The target is a carrier domain-containing protein from Corynebacterium.

Target sequence: MAEQADQVAQKEQGALDDLMASLRVKVATLMNVEVTDLDEDEELMDQGLDSVRLVEVVSFLRDAGYQADFADLAEDSSLAAWRELLEELGEN

Starting binder: SIEEFKKYAAEFIKKNGKDLSKKNIKIIIMLADYFIVQAKKHGFSEEEIRRKLEKLLEAIKEAIKEEGNNRKKLIKKIAKRIEELLNQ

Modelled complex:
């Protein structure tokens, strides 16, 4: 029971790490910048992310199985904040 | 047009949100932009979008009065109203 819970948590962390890597690429493409130009702690709305592109992020996350809302992403549009949100949602 | 609606909404929000932080103003404008785009995708006529946008902007004005710079409560009130208006 405890060992199985640890393995599930580790697999979920790895899946989230993979998703965040894909999300960074998606965001870089949407903003026409290099992945290395993205700062995890800076809000993407301050860097020019608009509503149309944020909708695409919502769609991307929902396709990956996360019930992300536009409003939740807009509240804090940093990649670090989005990871925390996905950790909470990914427990489904 | 979508651009005319966006300009009108931005001016309304800036006027009624003078005491809000710049980031809160940007977020609320982005929520209004989201509404306008989604309403068009839902197939509402320009007349329907205008009426719904006026209702949204009044709700934004009231949310600003009630919550001030409380970003989380502002966003939740506005997002709830957006969903209601898109589903009418």
């Amino acid at each position: 029971m405890a060992e199985q819970a640890d393995q599930v948590a580790q697999k979920e962390q790895g899946a989230l790490d993979d998703l965040m890597a894909s999300l960074r690429v998606k965001v870089a493409t949407l903003m026409n910048v290099e992945v290395t130009d993205l700062d995890e702690d800076e809000e993407l709305m301050d860097q020019g992310l608009d509503s149309v592109r944020l909708v695409e992020v919502v769609s991307f996350l929902r396709d990956a199985g996360y019930q992300a809302d536009f409003a939740d992403l807009a509240e804090d549009s940093s990649l670090a904040a989005w990871r925390e949100l996905l950790e909470e949602l990914g427990e489904n | 047009s979508i651009e005319e609606f966006k300009k009108y909404a931005a001016e309304f929000i800036k006027k009624n949100g003078k005491d809000l932080s710049k980031k809160n103003i940007k977020i609320i404008i982005m929520l209004a932009d989201y509404f306008i785009v989604q309403a068009k995708k839902h197939g509402f006529s320009e007349e329907e979008i205008r009426r719904k946008l006026e209702k949204l902007l009044e709700a934004i004005k009231e949310a600003i009065k009630e919550e001030g710079n409380n970003r989380k409560k502002l966003i939740k009130k506005i997002a709830k109203r957006i969903e209601e208006l898109l589903n009418q």

All structures and effects on binding described here are computed and, however believable, have not been measured.

## Mutant 1

The mutations are Tyr34→His/Ile75→Met/Ala79→His. In the starting binder, our first baseline, Tyr34 on helix 2 rests against the target's Val55 and Phe70. On helix 4, Ile75 meets target Ala71 and Glu75, while Ala79 just grazes Ala71.

By the score, this mutant is far inferior. The prediction finds no reliable binding position for it. Smaller, more polar histidine may cover the Val55/Phe70 patch poorly, though any of the three mutations could be responsible.

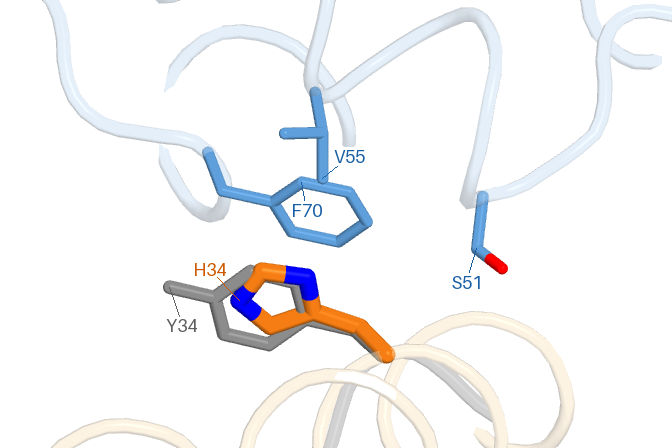
Tyr34→His overlaid on the baseline pose near target Ser51, Val55 and Phe70, with the old side chain gray, the new one orange and target residues blue. Here and below, any dashes link polar atoms that lie close in one sampled model; a bond that most other predictions lack is treated as absent in the text.

## Mutant 2

Next comes Lys26→Glu/Ile27→Arg/Arg71→Asn. Binder Lys26 forms a salt bridge with target Asp46, and Ile27 lies against target Met45. Binder Arg71 pairs with target Glu43 and leans on Glu75.

The result is inferior to the baseline by the score. The binder shifts, and Arg27 bridges to Glu43 and Asp46 while still touching Met45. However, Glu26 has no lasting partner, Asn71 only brushes Glu43, and binder Ile75 loses both its contacts. Removing two positive charges and adding a negative one beside an acidic surface probably outweighs the new bridges.

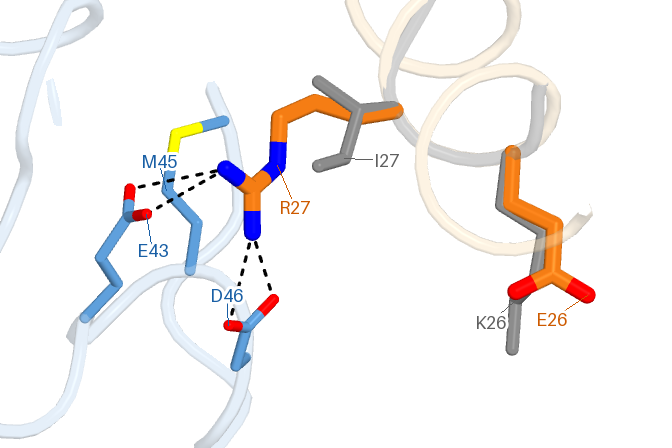
Ile27→Arg and Lys26→Glu near target Glu43, Met45 and Asp46, with the old binder overlaid on the new pose.

## Mutant 3

Lys26→Arg/Tyr34→Phe makes two conservative swaps on helix 2, at the binder's bridge to target Asp46 and its ring against target Val55 and Phe70.

The score rates the pair inferior, and the modelled placement becomes uncertain. Both charge and aromatic ring survive, so the cause is unclear; lysine's shape or tyrosine's hydroxyl may matter.

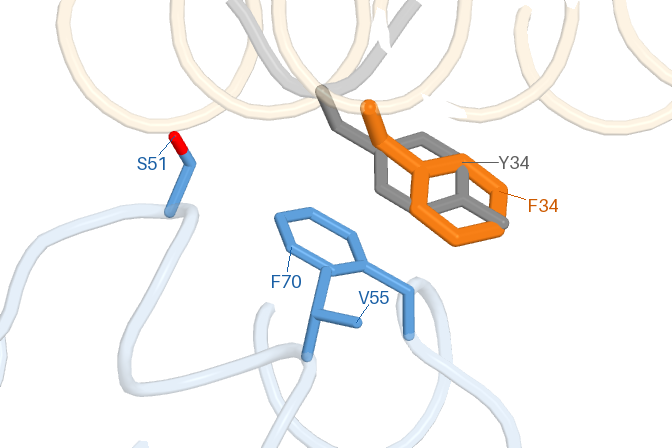
Tyr34→Phe beside target Ser51, Val55 and Phe70.

## Mutant 4

Lys26→Ser/Met30→Arg/Tyr34→His runs along one face of the binder's helix 2. Between Lys26 (on target Asp46) and Tyr34 (on Val55 and Phe70), Met30 nestles among target Met45, Asp50, Ser51 and Phe70.

This combination scores as far inferior, with no dependable docking. Serine gives up the salt bridge, and arginine brings a charge into a partly greasy site, where burying it is likely to be costly.

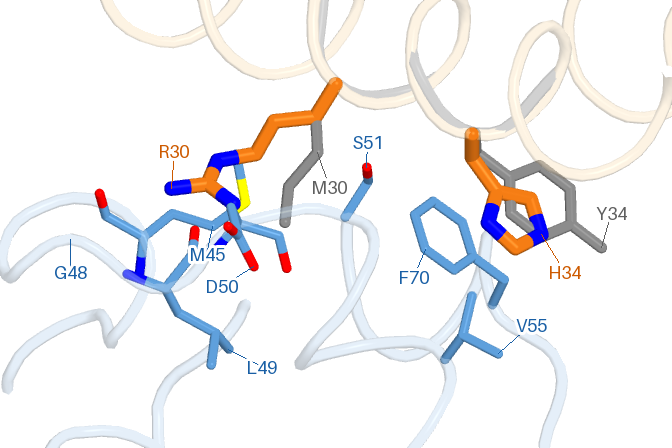
Met30→Arg and Tyr34→His overlaid on the baseline pose, near target Met45, Asp50, Ser51, Val55 and Phe70.

## Mutant 5

With Lys26→Arg/Tyr34→Ile/Arg71→Lys, the binder residues that pair with target Asp46 and Glu43 trade types, and the ring on Val55 and Phe70 becomes a branched chain.

It comes out far inferior by the score and cannot be placed with confidence. The charges are unchanged, which suggests that side-chain reach and shape count too.

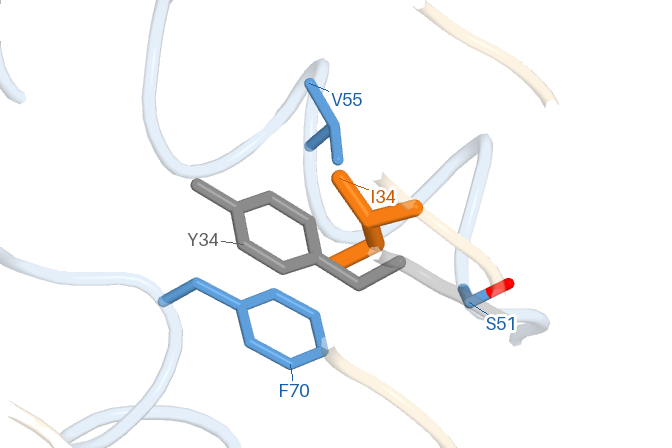
Tyr34→Ile beside target Ser51, Val55 and Phe70.

## Mutant 6

Here we have Lys26→Tyr/Asp33→Glu/Gln38→Ala. Binder Lys26 holds target Asp46, whereas Asp33 and Gln38, further along helix 2, only skim target Ser51 and Val55, respectively.

The mutant is much inferior on the score, and no convincing complex emerges. Losing the salt bridge is the simplest explanation, although the two peripheral changes cannot be cleared.

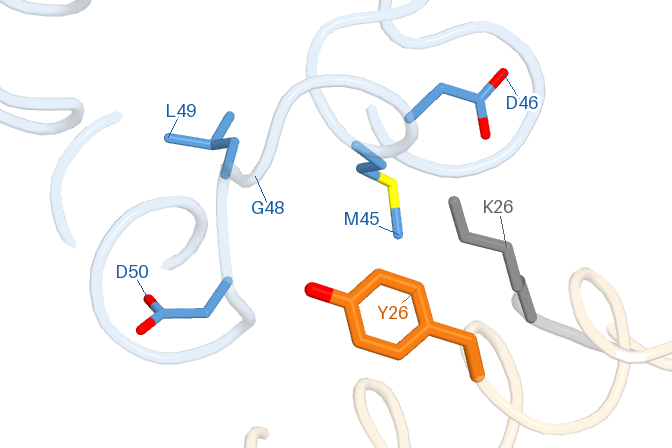
Lys26→Tyr near target Met45, Asp46, Leu49 and Asp50.

## Mutant 7

Asp33→Glu/Arg71→Tyr lengthens the binder acid that skims target Ser51 and replaces the arginine that contacts target Glu43 and Glu75.

Scoring puts it below the baseline: it is inferior, and its position on the target is unresolved. Neutral tyrosine cannot offset those glutamates, and a longer acid at 33 may also sit badly against this negative surface.

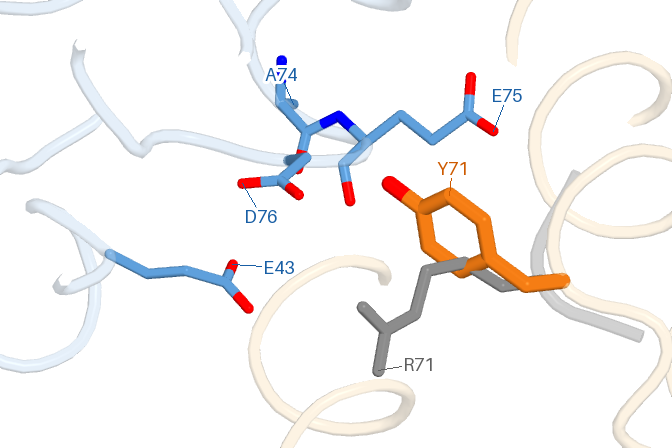
Arg71→Tyr overlaid on the baseline pose, near target Glu43, Ala74, Glu75 and Asp76.

## Mutant 8

Lys26→Asn/Tyr34→Phe revisits the binder's contacts with target Asp46 and with the Val55/Phe70 patch.

By the score it is far inferior, again without a trustworthy pose. It differs from mutant 3 only at position 26, and the larger drop suggests that a long, positive side chain suits Asp46 better than a short, neutral one.

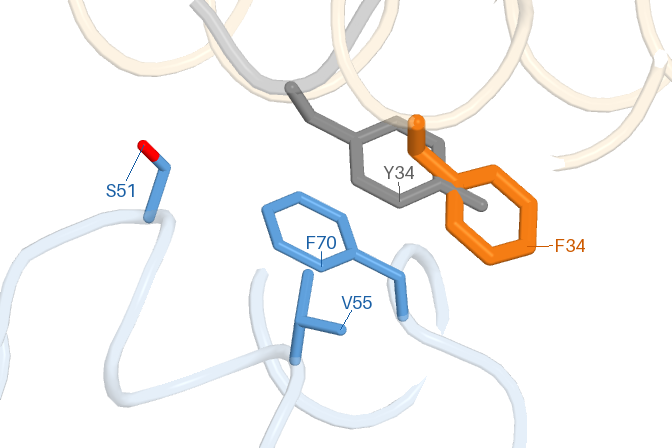
Tyr34→Phe with target Ser51, Val55 and Phe70.

## Mutant 9

The set is Lys23→Arg/Asp33→His/Lys72→Glu. Binder Lys23, early in helix 2, bridges to both target Glu43 and Asp46. Asp33 lightly touches target Ser51, and Lys72 on helix 4 lies along target Glu75.

The score marks this one as far inferior, and the docking is unreliable. Repulsion between the new Glu72 and target Glu75 is plausible, but its effect is not isolated.

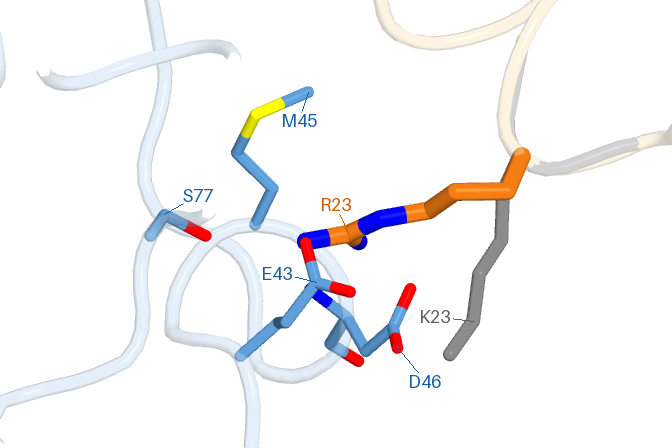
Lys23→Arg overlaid on the baseline pose, near target Glu43, Met45, Asp46 and Ser77.

## Mutant 10

Lys26→His/Met30→Val/Lys72→Tyr alters the binder lysines facing target Asp46 and Glu75, plus the methionine among target Met45, Asp50, Ser51 and Phe70.

A far inferior score follows, with no clear binding mode. Two positive charges are largely gone, and valine, short and less comfortable in a helix, probably cannot fill methionine's space.

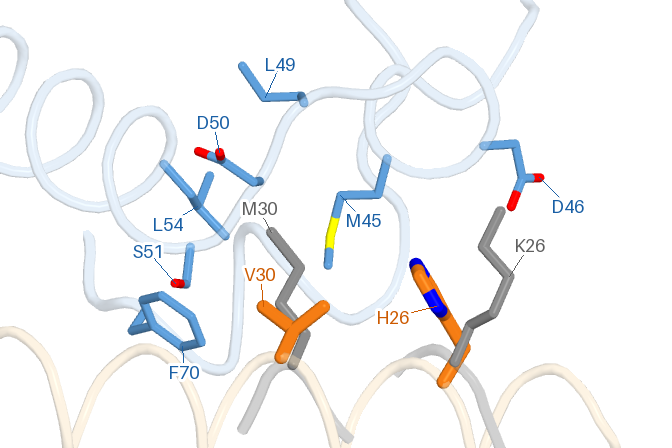
Met30→Val and Lys26→His near target Met45, Asp46, Asp50, Ser51 and Phe70.

## Mutant 11

Asn16→Gln/Val37→Tyr changes one binder residue on helix 1 and one on helix 2. Neither has a persistent contact with the target.

This mutant is superior by the score and becomes the baseline. Tyr37 reaches target Val55, while Gln16 stays out of the interface. Binder Leu31 also picks up target Ala71, though Lys72 lets go of Glu75. The likely benefit is that the larger ring extends hydrophobic coverage one helical turn beyond Tyr34.

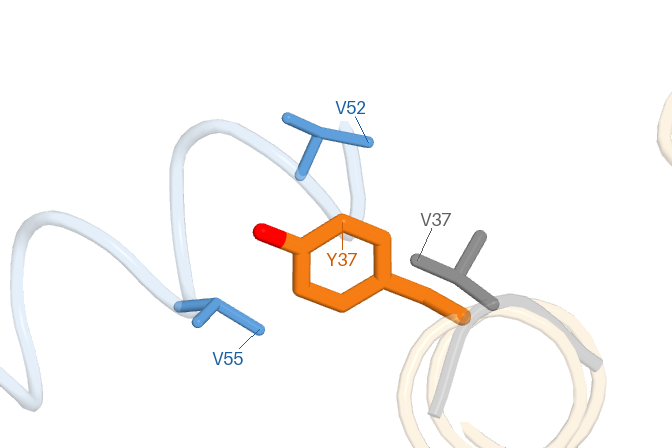
Val37→Tyr beside target Val52 and Val55.

## Mutant 12

Leu31→Tyr/Ile75→Met changes two binder residues that share target Ala71. Leu31 also touches target Phe70, and Ile75 touches target Glu75.

Against the new baseline, the score is far inferior and the pose is in doubt. Tyrosine may be too bulky for this spot. Met75 also appeared in mutant 1, so it is a suspect as well.

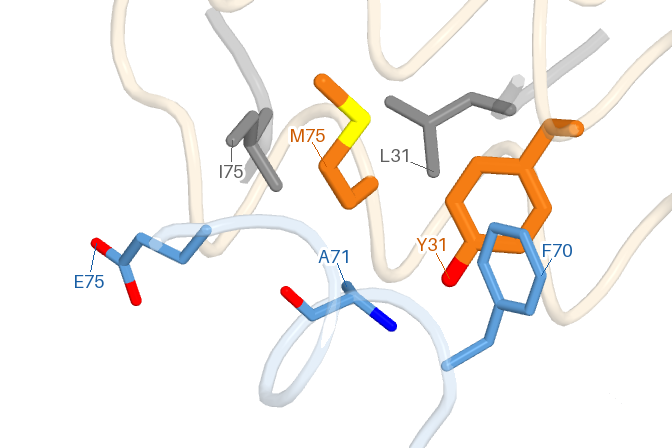
Leu31→Tyr and Ile75→Met near target Phe70, Ala71 and Glu75.

## Mutant 13

Tyr34→Ser/Tyr37→Ile replaces both binder rings that rest on target Val55, the first of which also meets target Phe70.

The mutant proves inferior by the score. Ser34 still touches Phe70 and Ile37 meets target Ser51 and Val52, but neither holds Val55, and binder Met30 loses a contact with target Leu54. Uncovering Val55 probably accounts for some of the drop.

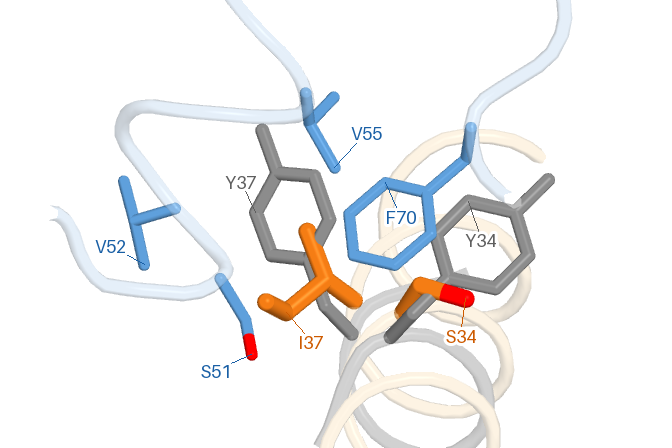
Tyr34→Ser and Tyr37→Ile near target Ser51, Val52, Val55 and Phe70.

## Mutant 14

Now take Leu31→Ile/Ala79→Gly/Ile82→Ala. Binder Leu31 sits against target Phe70 and Ala71. On helix 4, Ala79 grazes that same Ala71, and Ile82 has no regular target partner.

By the score it is far superior, so all three mutations join the baseline. Ile31 and Gly79 keep their predecessors' contacts, and Ala82 still makes none. Elsewhere, binder Ile27 gains target Ala74 and Glu75, Lys72 recovers Glu75, and Met30 loses Leu54. Smaller side chains on helix 4 may let the binder settle more snugly, but the contacts do not fully explain so large a gain.

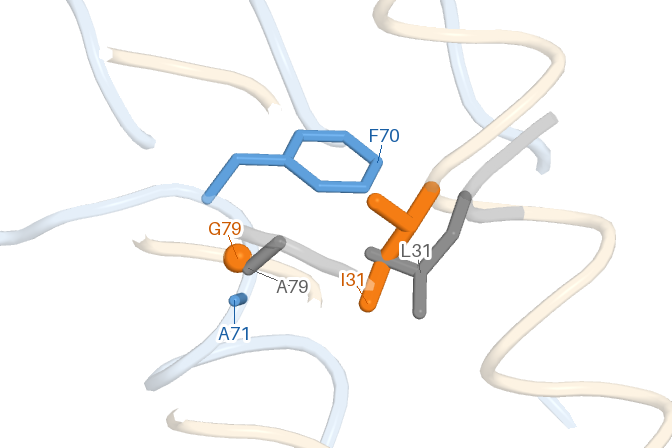
Leu31→Ile and Ala79→Gly beside target Phe70 and Ala71.

## Mutant 15

Lys23→His/Tyr34→Arg swaps out the binder's double bridge to target Glu43 and Asp46, along with its ring on Val55 and Phe70.

The score judges it far inferior, and the prediction cannot settle on a complex. Positive charge has effectively moved from an acidic site to a hydrophobic one, which probably suits neither.

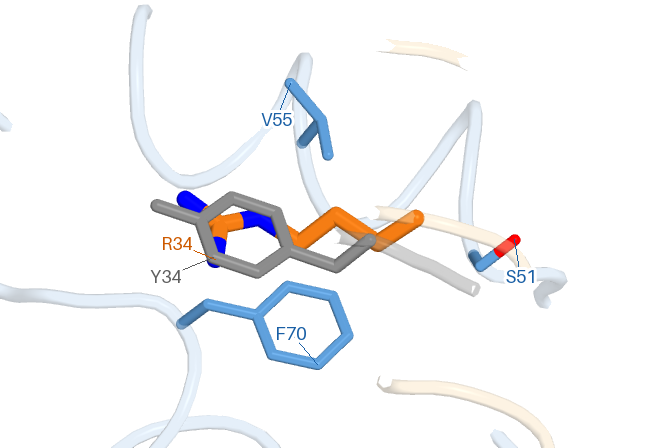
Tyr34→Arg beside target Ser51, Val55 and Phe70.

## Mutant 16

In Asp33→Ser/Lys72→Tyr/Lys76→Met, binder Asp33 has only a glancing contact with target Ser51. On helix 4, Lys72 lies along target Glu75 and Lys76 forms a salt bridge with target Asp72.

This one is also far inferior by the score, with no secure placement. Neutralizing both lysines likely weakens the predicted attraction to this acidic stretch.

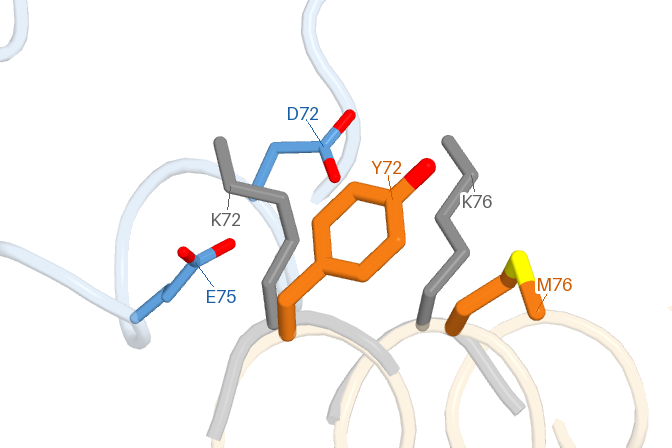
Lys72→Tyr and Lys76→Met overlaid on the baseline pose, near target Asp72 and Glu75.

## Mutant 17

Ile25→Val/Ile27→Lys/Gln38→Met falls entirely on the binder's helix 2. Ile25 makes no sustained target contact, Ile27 touches target Ala74 and Glu75, and Gln38 just reaches target Val55.

The score finds it superior, and the mutations are kept. Lys27 bridges to target Glu43, lies against Met45 and Glu75, and hydrogen-bonds to the backbone of Ala74 and Glu75. Met38 rests on Val55, while Val25 remains uninvolved. Binder Met30 adds a backbone hydrogen bond to target Ser51 and Tyr37 gains Val52, although Lys26 and Ile31 lose their packing against Met45 and Ala71, respectively.

Lysine's greasy stem and charged tip appear to suit this mixed site, and methionine suits Val55, so the two may share the credit. Arg27 also found Glu43 in mutant 2, but there two other salt bridges were sacrificed.

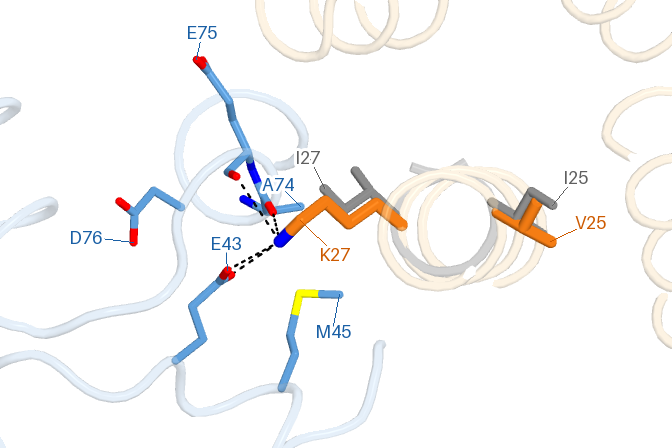
Ile27→Lys and Ile25→Val, with target Glu43, Met45, Ala74, Glu75 and Asp76.

## The final design

The best design is mutant 17, which carries the mutations of mutants 11 and 14 as well as its own. It is far superior to the start by the score, and its interface is predicted with confidence.

Final binder: SIEEFKKYAAEFIKKQGKDLSKKNVKKIIMIADYFIYMAKKHGFSEEEIRRKLEKLLEAIKEAIKEEGNNRKKLIKKIGKRAEELLNQ

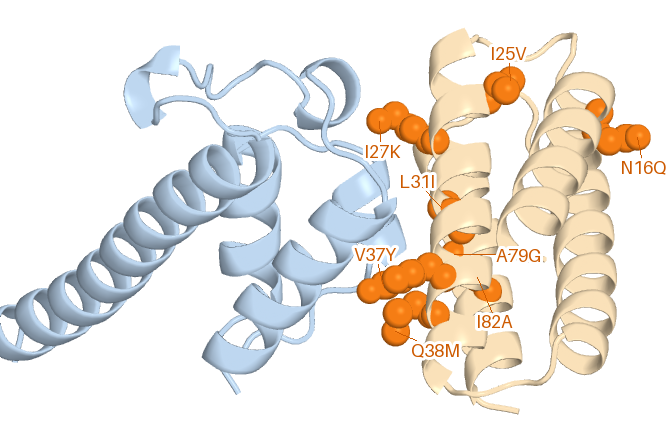
The whole final complex, with the target pale blue, the binder pale orange and side chains that differ from the start as orange spheres.

## What this target wants

The predictions favor a hydrophobic strip flanked by positive charge. On the binder's helix 2, Met30 reaches target Met45, Asp50 and Ser51, and Ile31 and Tyr34 cover Phe70. Tyr34, Tyr37 and Met38 surround Val55. This calls for a long, flexible chain at 30, a compact aliphatic one at 31 and large, mostly nonpolar ones at 34, 37 and 38.

For the target's Glu43 and Asp46, the preferred partners are lysines at binder positions 23, 26 and 27. On helix 4, binder Arg71, Lys72 and Ile75 meet target Glu75, and Lys76 pairs with target Asp72. Small residues at 79 and 82 accompanied the largest gain. Binder Glu83 remains close to target Asp69, a like-charge pairing that no mutant tested.

The predictions argue against removing or reversing the positive charges, putting charge at 30 or 34, and adding bulk near target Ala71. Every mutant that replaced Lys26 or Tyr34 was inferior, even with conservative swaps. Since mutations always came in groups, these preferences are inferences rather than isolated effects.